Client: The target is a nuclear transport factor 2 family protein.

Target sequence: MSSAPPMTSTPSTSSTAPTTSAAAAKTTAGAIKRMEDLLHALGRGDLKTLCVIAGPAMKKAEAEGVGSCEKAFTGMLSMISAKQKSALRTATVDPAKVATHGGKVEVPASAIRASVTFTEAELGDTVLEYQGDNWYVVD

Starting minibinder: NEVEELEALLNEEERDMLRFYLYMFKKYIKTLRARREAEGKPLTREEIRELFREYLREFREFIERRRRAAQ

Structure prediction before any mutation:
């Protein structure tokens, strides 16, 4: 008898959340996220991201004769198996194994959770320091 | 020395890999030395020598595998 068109509650037209560019958090959790970004970039072979995050460390290495950052990471990527690269793309860092000293965060290879195990000889201990706007690998 | 002898057998790309590998070894030894000093068990010259030989052997095996895969 009465016939009304159905009232559909349309979901609100998208509230576009503003995209916020912010400096990374100056916290241990922020350093861990940065370390995870490094591992994921290594698994992707993303030289640009690697050389941004590890810029300070690779500048020191260049002074010791290793060559440019891109050359060094190209060499490292040649030594990593496809299995290891795949594991790095989803690797995480165990926060219980990370040490914080004097504004630096130290991530041993043993803190890396991945589908394959990485030794200290393969990845080394990584030291991050907050510099201006983000955490960077300095050692 | 062993490194010079090895370098003579490598092409330019392989030498770049060796340079990075040796840099990583230096980093590893620095960390290991610091831990051993904190434990009261200083790392000896002979232990470093043995670790270095193992590192170079592993590098040679890696290069051999890589060369075989390229055939």
């Amino acid at each position: 008898m009465s016939s009304a068109p159905p009232m559909t509650s349309t979901p609100s037209t998208s509230s576009t959340a503003p995209t916020t560019s912010a400096a990374a958090a100056k916290t241990t959790a922020g350093a861990i996220k940065r370390m995870e970004d490094l591992l994921h970039a290594l698994g992707r072979g993303d030289l640009k991201t690697l050389c941004v995050i590890a810029g300070p460390a690779m500048k020191k290495a260049e002074a010791e004769g290793v060559g440019s950052c891109e050359k060094a990471f190209t060499g490292m990527l040649s030594m990593i198996s496809a299995k290891q690269k795949s594991a790095l793309r989803t690797a995480t860092v165990d926060p219980a194994k990370v040490a914080t000293h004097g504004g630096k965060v130290e991530v041993p290879a043993s803190a890396i959770r991945a589908s394959v195990t990485f030794t200290e000889a393969e990845l080394g201990d990584t030291v991050l320091e907050y510099q201006g706007d983000n955490w960077y690998v300095v050692d | 020395n062993e490194v010079e002898e090895l370098e003579a057998l490598l092409n330019e790309e392989e030498r770049d890999m060796l340079r990075f590998y040796l840099y990583m070894f230096k980093k590893y030894i620095k960390t290991l030395r610091a831990r051993r000093e904190a434990e009261g068990k200083p790392l000896t010259r002979e232990e470093i020598r043995e670790l270095f030989r193992e590192y170079l052997r592993e590098f040679r095996e890696f290069i051999e595998r890589r060369r075989r895969a390229a055939q």

Consultant: All the structures and binding outcomes here are computed, not measured.

Client: The first trial is K26R/K27H/T31N. Binder K26 forms a salt bridge with target E64, K27 hydrogen-bonds to the backbone of target D125, and T31 rests against that same aspartate.

Consultant: This variant is expected to be a weaker binder, with no reliable pose. Histidine is shorter than lysine and mostly uncharged, so it may suit this acidic patch poorly, though any of the substitutions could be responsible.

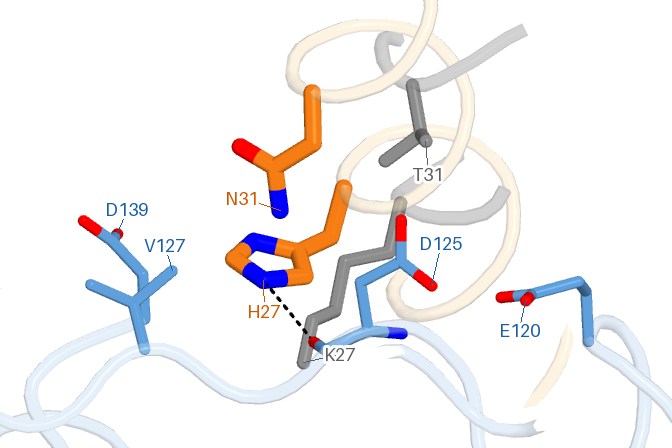
K27H/T31N near target D125 and D139, with old side chains gray, new ones orange and target residues blue. These views use one predicted model apiece and draw its polar contacts as dashes; the text follows the consensus of the predictions, so the two can differ.

Client: What about Y23H/K27R/F62Y? Y23 lies against target A61 and V66, K27 bonds to the target's D125 backbone, and F62 touches target S78 and M79.

Consultant: The prediction is again a weaker binder, its placement uncertain. Both aromatic replacements add polarity at largely hydrophobic contacts, a possible cost.

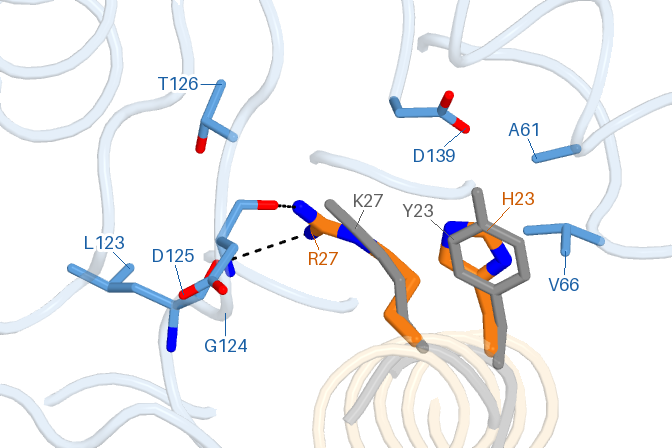
Y23H/K27R with target A61, V66 and D125.

Client: Next is F20N/M24W/K30V. F20 packs against target A72 and M76, M24 meets target L123, and K30 pairs with target D139.

Consultant: Expect a weaker binder, without a dependable pose. Losing a hydrophobic ring, adding bulk and removing a charge partner could each contribute.

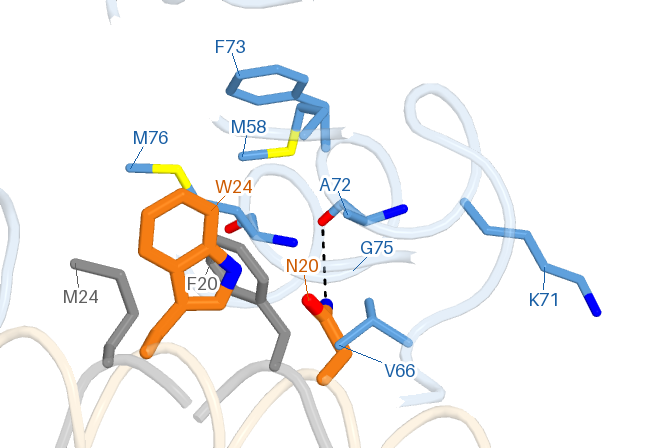
F20N/M24W with target M58, A72 and M76.

Client: And F20D/Y23W/Y28W? F20 covers target A72 and M76, Y23 target A61 and V66, and Y28 target E120 and A121.

Consultant: That is expected to be a much weaker binder, and no convincing complex emerges. Burying an aspartate against nonpolar residues is usually costly, and the tryptophans may not fit.

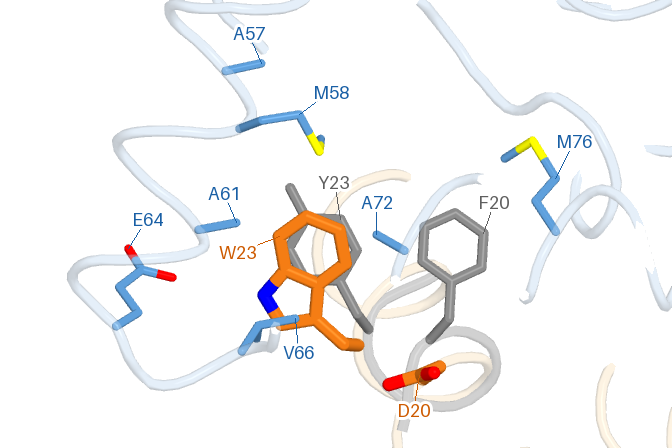
F20D/Y23W with target A61, V66, A72 and M76.

Client: How does M17I/Y21A fare? Both original residues lean on target M79.

Consultant: It is expected to be a stronger binder and becomes the baseline. I17 and A21 both still touch target M79, and binder D16 gains contact with target K71. Smaller side chains may let the binder's second helix settle more snugly, though neither substitution is tested alone.

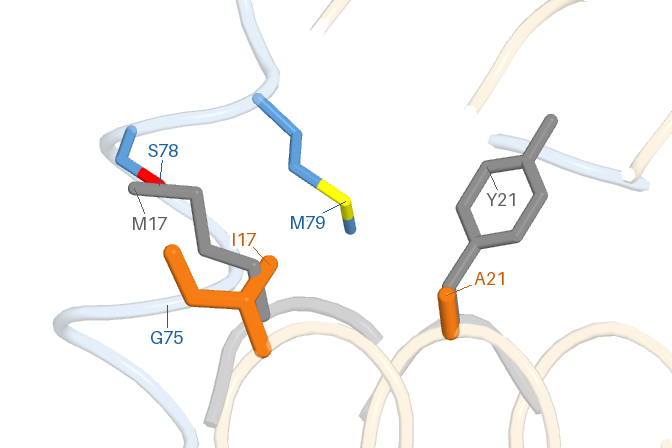
M17I/Y21A with target G75, S78 and M79.

Client: Now F20Y/Y28F, which adds one hydroxyl and removes another. F20 sits against target V66, A72 and M76, and Y28 against target E120 and A121.

Consultant: A weaker binder than the baseline is expected, with an unresolved pose. The hydrophobic patch may have no room for a hydroxyl at 20, or the one at 28 may be useful.

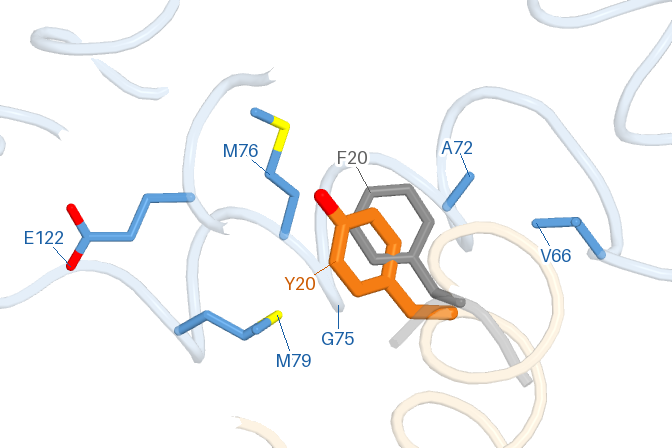
F20Y with target V66, A72 and M76.

Client: What does F62L do alone? F62, in the binder's third helix, contacts target S78 and M79.

Consultant: It is expected to be an equally strong binder, roughly, so the baseline stays. L62 touches only target M79, binder R66 gains a hydrogen bond to target S78, and binder D16 loses its packing against target K71. The ring at 62 seems dispensable.

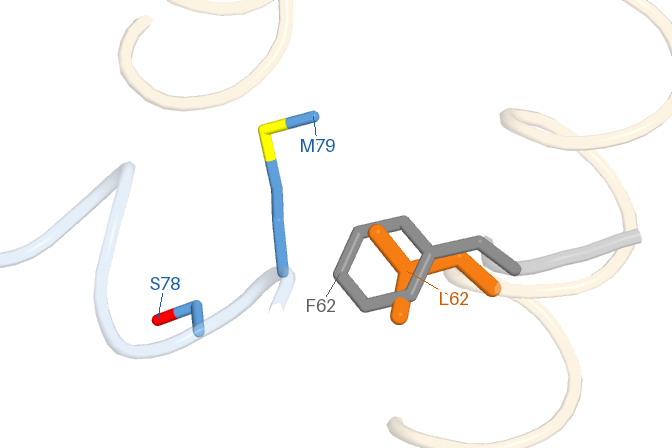
F62L with target S78 and M79.

Client: Then D16G/I17A. D16 packs against target K71 and forms a salt bridge with it, while I17 touches target M79.

Consultant: The result is expected to be a weaker binder, and it cannot be placed with confidence. It gives up a charge pair and hydrophobic surface, and glycine may also loosen the helix.

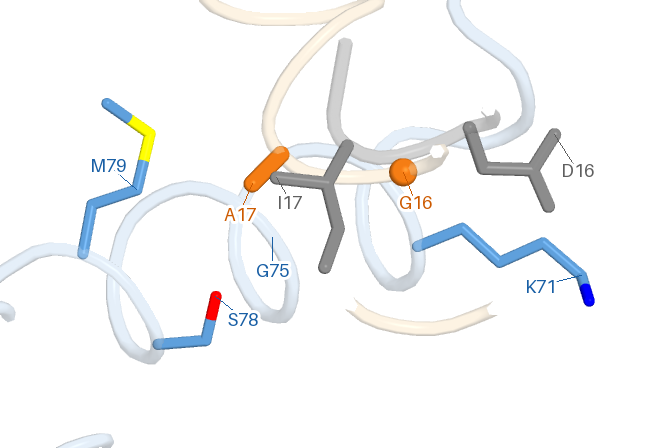
D16G/I17A with target K71 and M79.

Client: What of F20N/Y28F? Again F20 lies on target V66, A72 and M76, and Y28 on target E120 and A121.

Consultant: This time a much weaker binder is expected, with no trustworthy pose. It differs from F20Y/Y28F only at 20, so a small polar residue appears to suit that patch even less than tyrosine does.

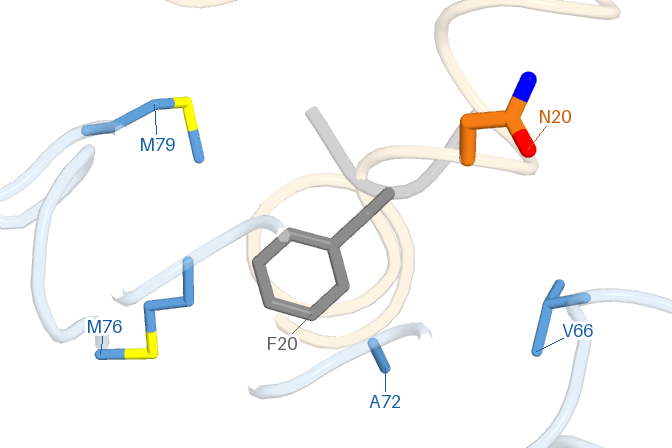
F20N with target V66, A72 and M76.

Client: The next trial is K26R/K27L/F62L. K26 pairs with target E64, K27 hydrogen-bonds to the backbone at target D125 and D139, and F62 meets target S78 and M79.

Consultant: It is predicted to be a much weaker binder, lacking a settled pose. F62L alone changes little, and arginine keeps the charge at 26. That makes K27L the likeliest cause, since leucine's side chain cannot donate hydrogen bonds.

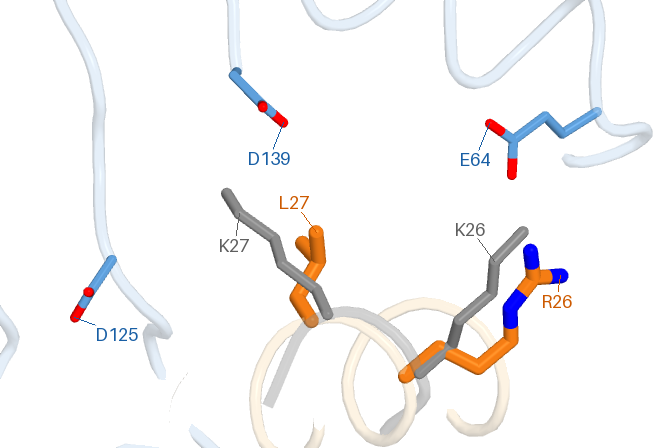
K26R/K27L overlaid on the baseline pose, with target E64, D125 and D139.

Client: And F20T/K26Y/Y28F? F20 contacts target V66, A72 and M76, K26 bridges to target E64, and Y28 touches target E120 and A121.

Consultant: Here too, expect a much weaker binder whose position is unclear. Threonine probably covers too little of the hydrophobic patch, and tyrosine cannot replace the salt bridge.

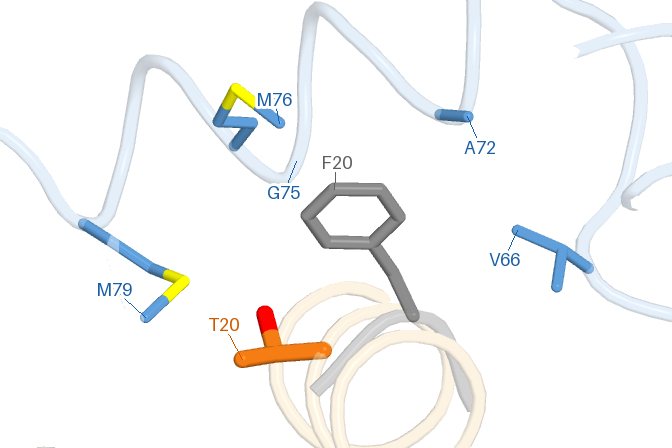
F20T with target V66, A72 and M76.

Client: Consider Y23K/R35E/R66Y. Y23 rests on target A61, E64 and V66, R35 pairs with target E120, and R66 only grazes target S78.

Consultant: The combination is expected to be a much weaker binder, with no credible pose. Glutamate at 35 would face a like charge, and lysine at 23 lacks the ring's flat packing surface. Either could matter.

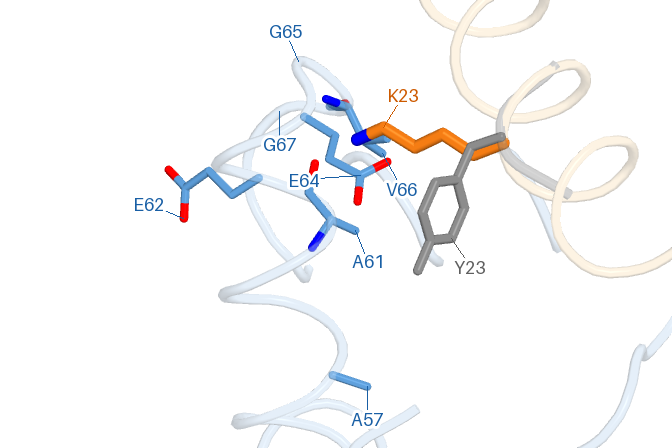
Y23K overlaid on the baseline pose, with target A61, E64 and V66.

Client: How about A34R/E39R/F62Q? A34 and E39 have no lasting target contact, and F62 lies against target S78 and M79.

Consultant: This is expected to be a stronger binder and is the new baseline. R34 and R35 form salt bridges with target E106, Q62 touches target M79, and R39 stays clear. Binder I17 reaches target G75 and F20 reaches target M58, while A21 leaves target M79 and K27 loses its bond to the target's D125 backbone. Added positive charge and a slight reseating may both help.

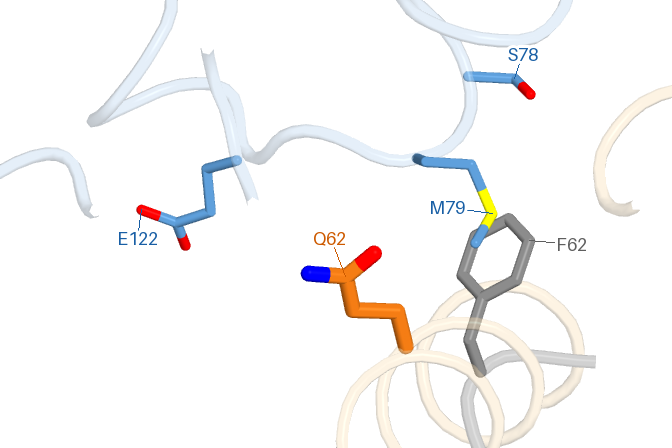
F62Q with target S78, M79 and E122.

Client: Next, F25H alone. F25 makes no consistent contact with the target.

Consultant: A stronger binder is expected, so H25 is carried forward. It has no steady target contact either, and the interface does not explain the gain.

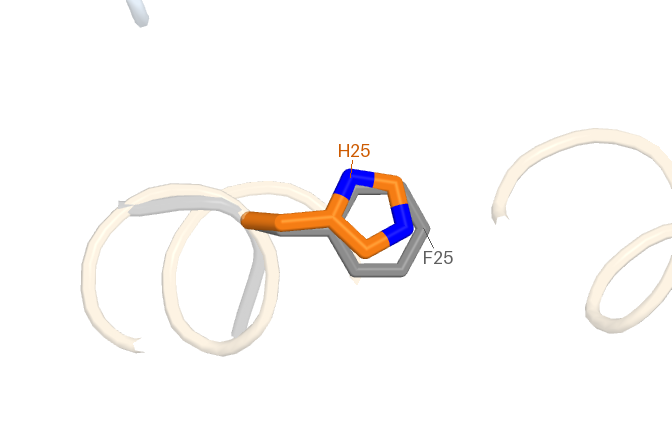
F25H, with no target residue near enough to draw.

Client: What happens with Y23F/K26R/R66L? Y23 packs against target A61, E64 and V66, and K26 pairs with target E64. R66 hydrogen-bonds to target S78 and lies along it and M79.

Consultant: The variant is expected to be a much weaker binder. F23 and R26 keep the old contacts, and L66 still packs but loses the hydrogen bond. Binder I63 leaves target M79, while K27 regains the target's D125 backbone. The missing polar group at 66 or 23 may be the cause.

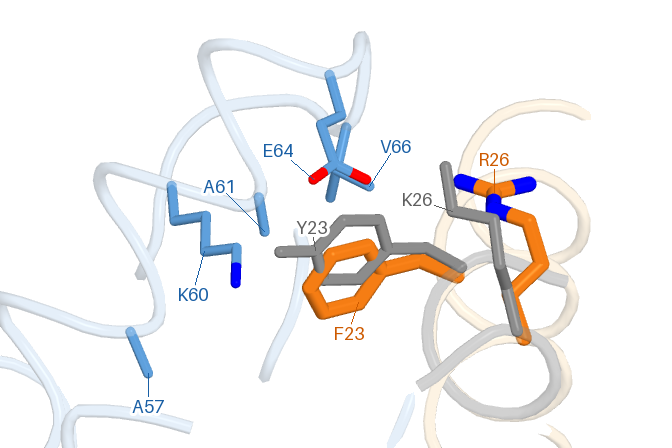
Y23F/K26R with target A61, E64 and V66.

Client: And the reversion Q62F? Q62 touches target M79.

Consultant: It is expected to be a weaker binder. F62 contacts target S78 and M79, and binder A21 returns to M79. However, binder I17, F20 and F59 lose target G75, M58 and M79, respectively. The ring may hinder its neighbors' packing, which suggests glutamine contributed to the earlier gain.

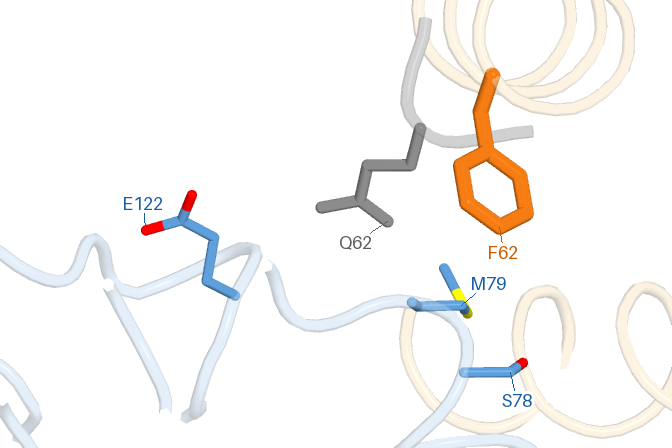
Q62F with target S78, M79 and E122.

Client: Now K26R/R35K/I48V. K26 pairs with target E64, R35 with target E106 and D125, and I48 has no stable target contact.

Consultant: Together they give what is expected to be a stronger binder, which becomes the baseline. R26 keeps target E64, K35 pairs only with target D125, and V48 stays clear. Binder Y28 replaces Y55 against target A121. These contacts do not clearly explain the gain, but K26R is evidently tolerable despite its earlier company.

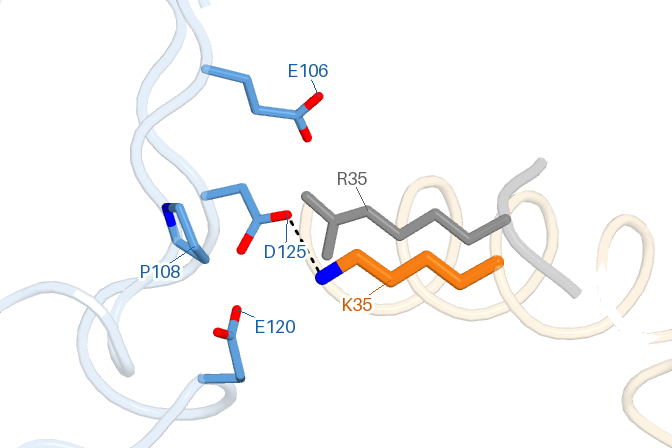
R35K with target E106, E120 and D125.

Client: What about F20V by itself? F20 nestles among target M58, V66, A72 and M76.

Consultant: Expect a much weaker binder, with no reliable pose. Valine is hydrophobic but probably too short to fill the pocket. As a lone substitution, this is the clearest evidence that F20 matters.

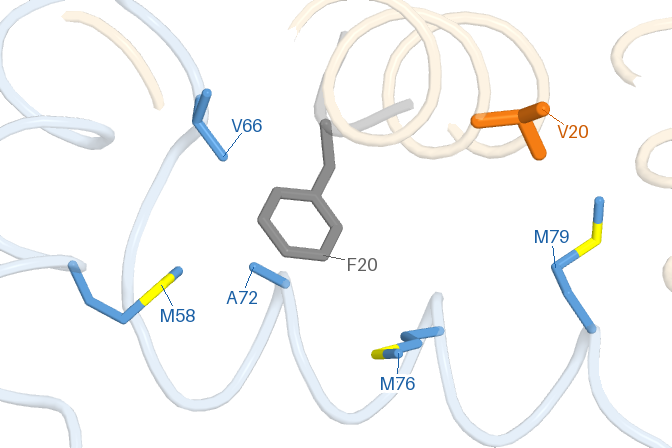
F20V overlaid on the baseline pose, with target M58, V66, A72 and M76.

Client: Then F20L/Y28F/F59V. F20 occupies that pocket, Y28 touches target E120 and A121, and F59 packs against target M79.

Consultant: This is also expected to be a much weaker binder, its pose undetermined. Leucine may not replace the ring at 20, although the other substitutions could share the blame.

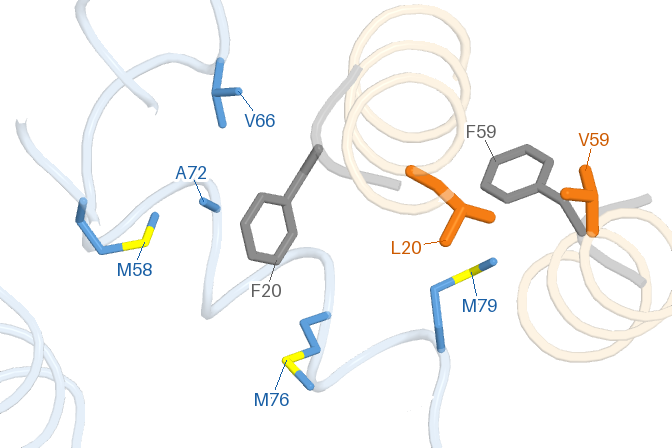
F20L/F59V overlaid on the baseline pose, with target M58, M76 and M79.

Client: Which design is best overall?

Consultant: The one carrying M17I/Y21A/F25H/K26R/A34R/R35K/E39R/I48V/F62Q. It is expected to be a much stronger binder than the start, and its interface is predicted with confidence.

Final sequence: NEVEELEALLNEEERDILRFALYMHRKYIKTLRRKREARGKPLTREEVRELFREYLREFREQIERRRRAAQ

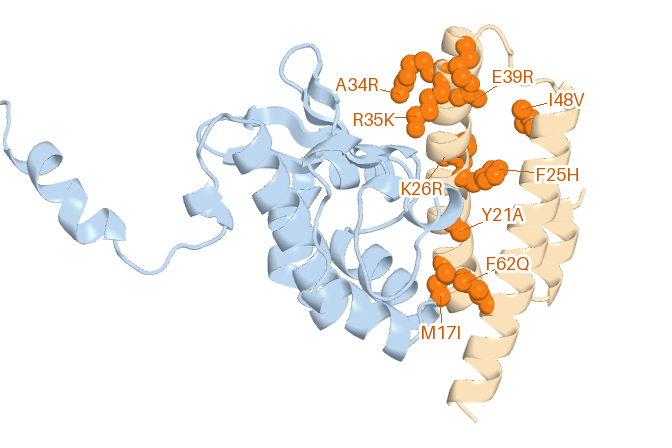
The final complex, with the target pale blue, the binder pale orange and side chains that differ from the start as orange spheres.

Client: So what does this target want from a binder?

Consultant: The predictions favor a hydrophobic center bordered by complementary charges. Binder F20 fills the pocket of target M58, V66, A72 and M76. Tyrosines at 23 and 28 cover target A61 and V66, and E120 and A121, respectively, though neither is changed alone. Binder I17, F59, Q62 and I63 surround target M79, with glutamine preferred to phenylalanine at 62, and R66 hydrogen-bonds to target S78.

At the edges, they favor an acid at binder 16 for target K71, and basic residues at 26, 27 and 35 for target E64, D139 and D125, with T31 also against D125. They argue most clearly against shrinking F20. More tentatively, avoid polar groups at 20, stripping the polar groups from 27 or 66, and placing an acid at 35.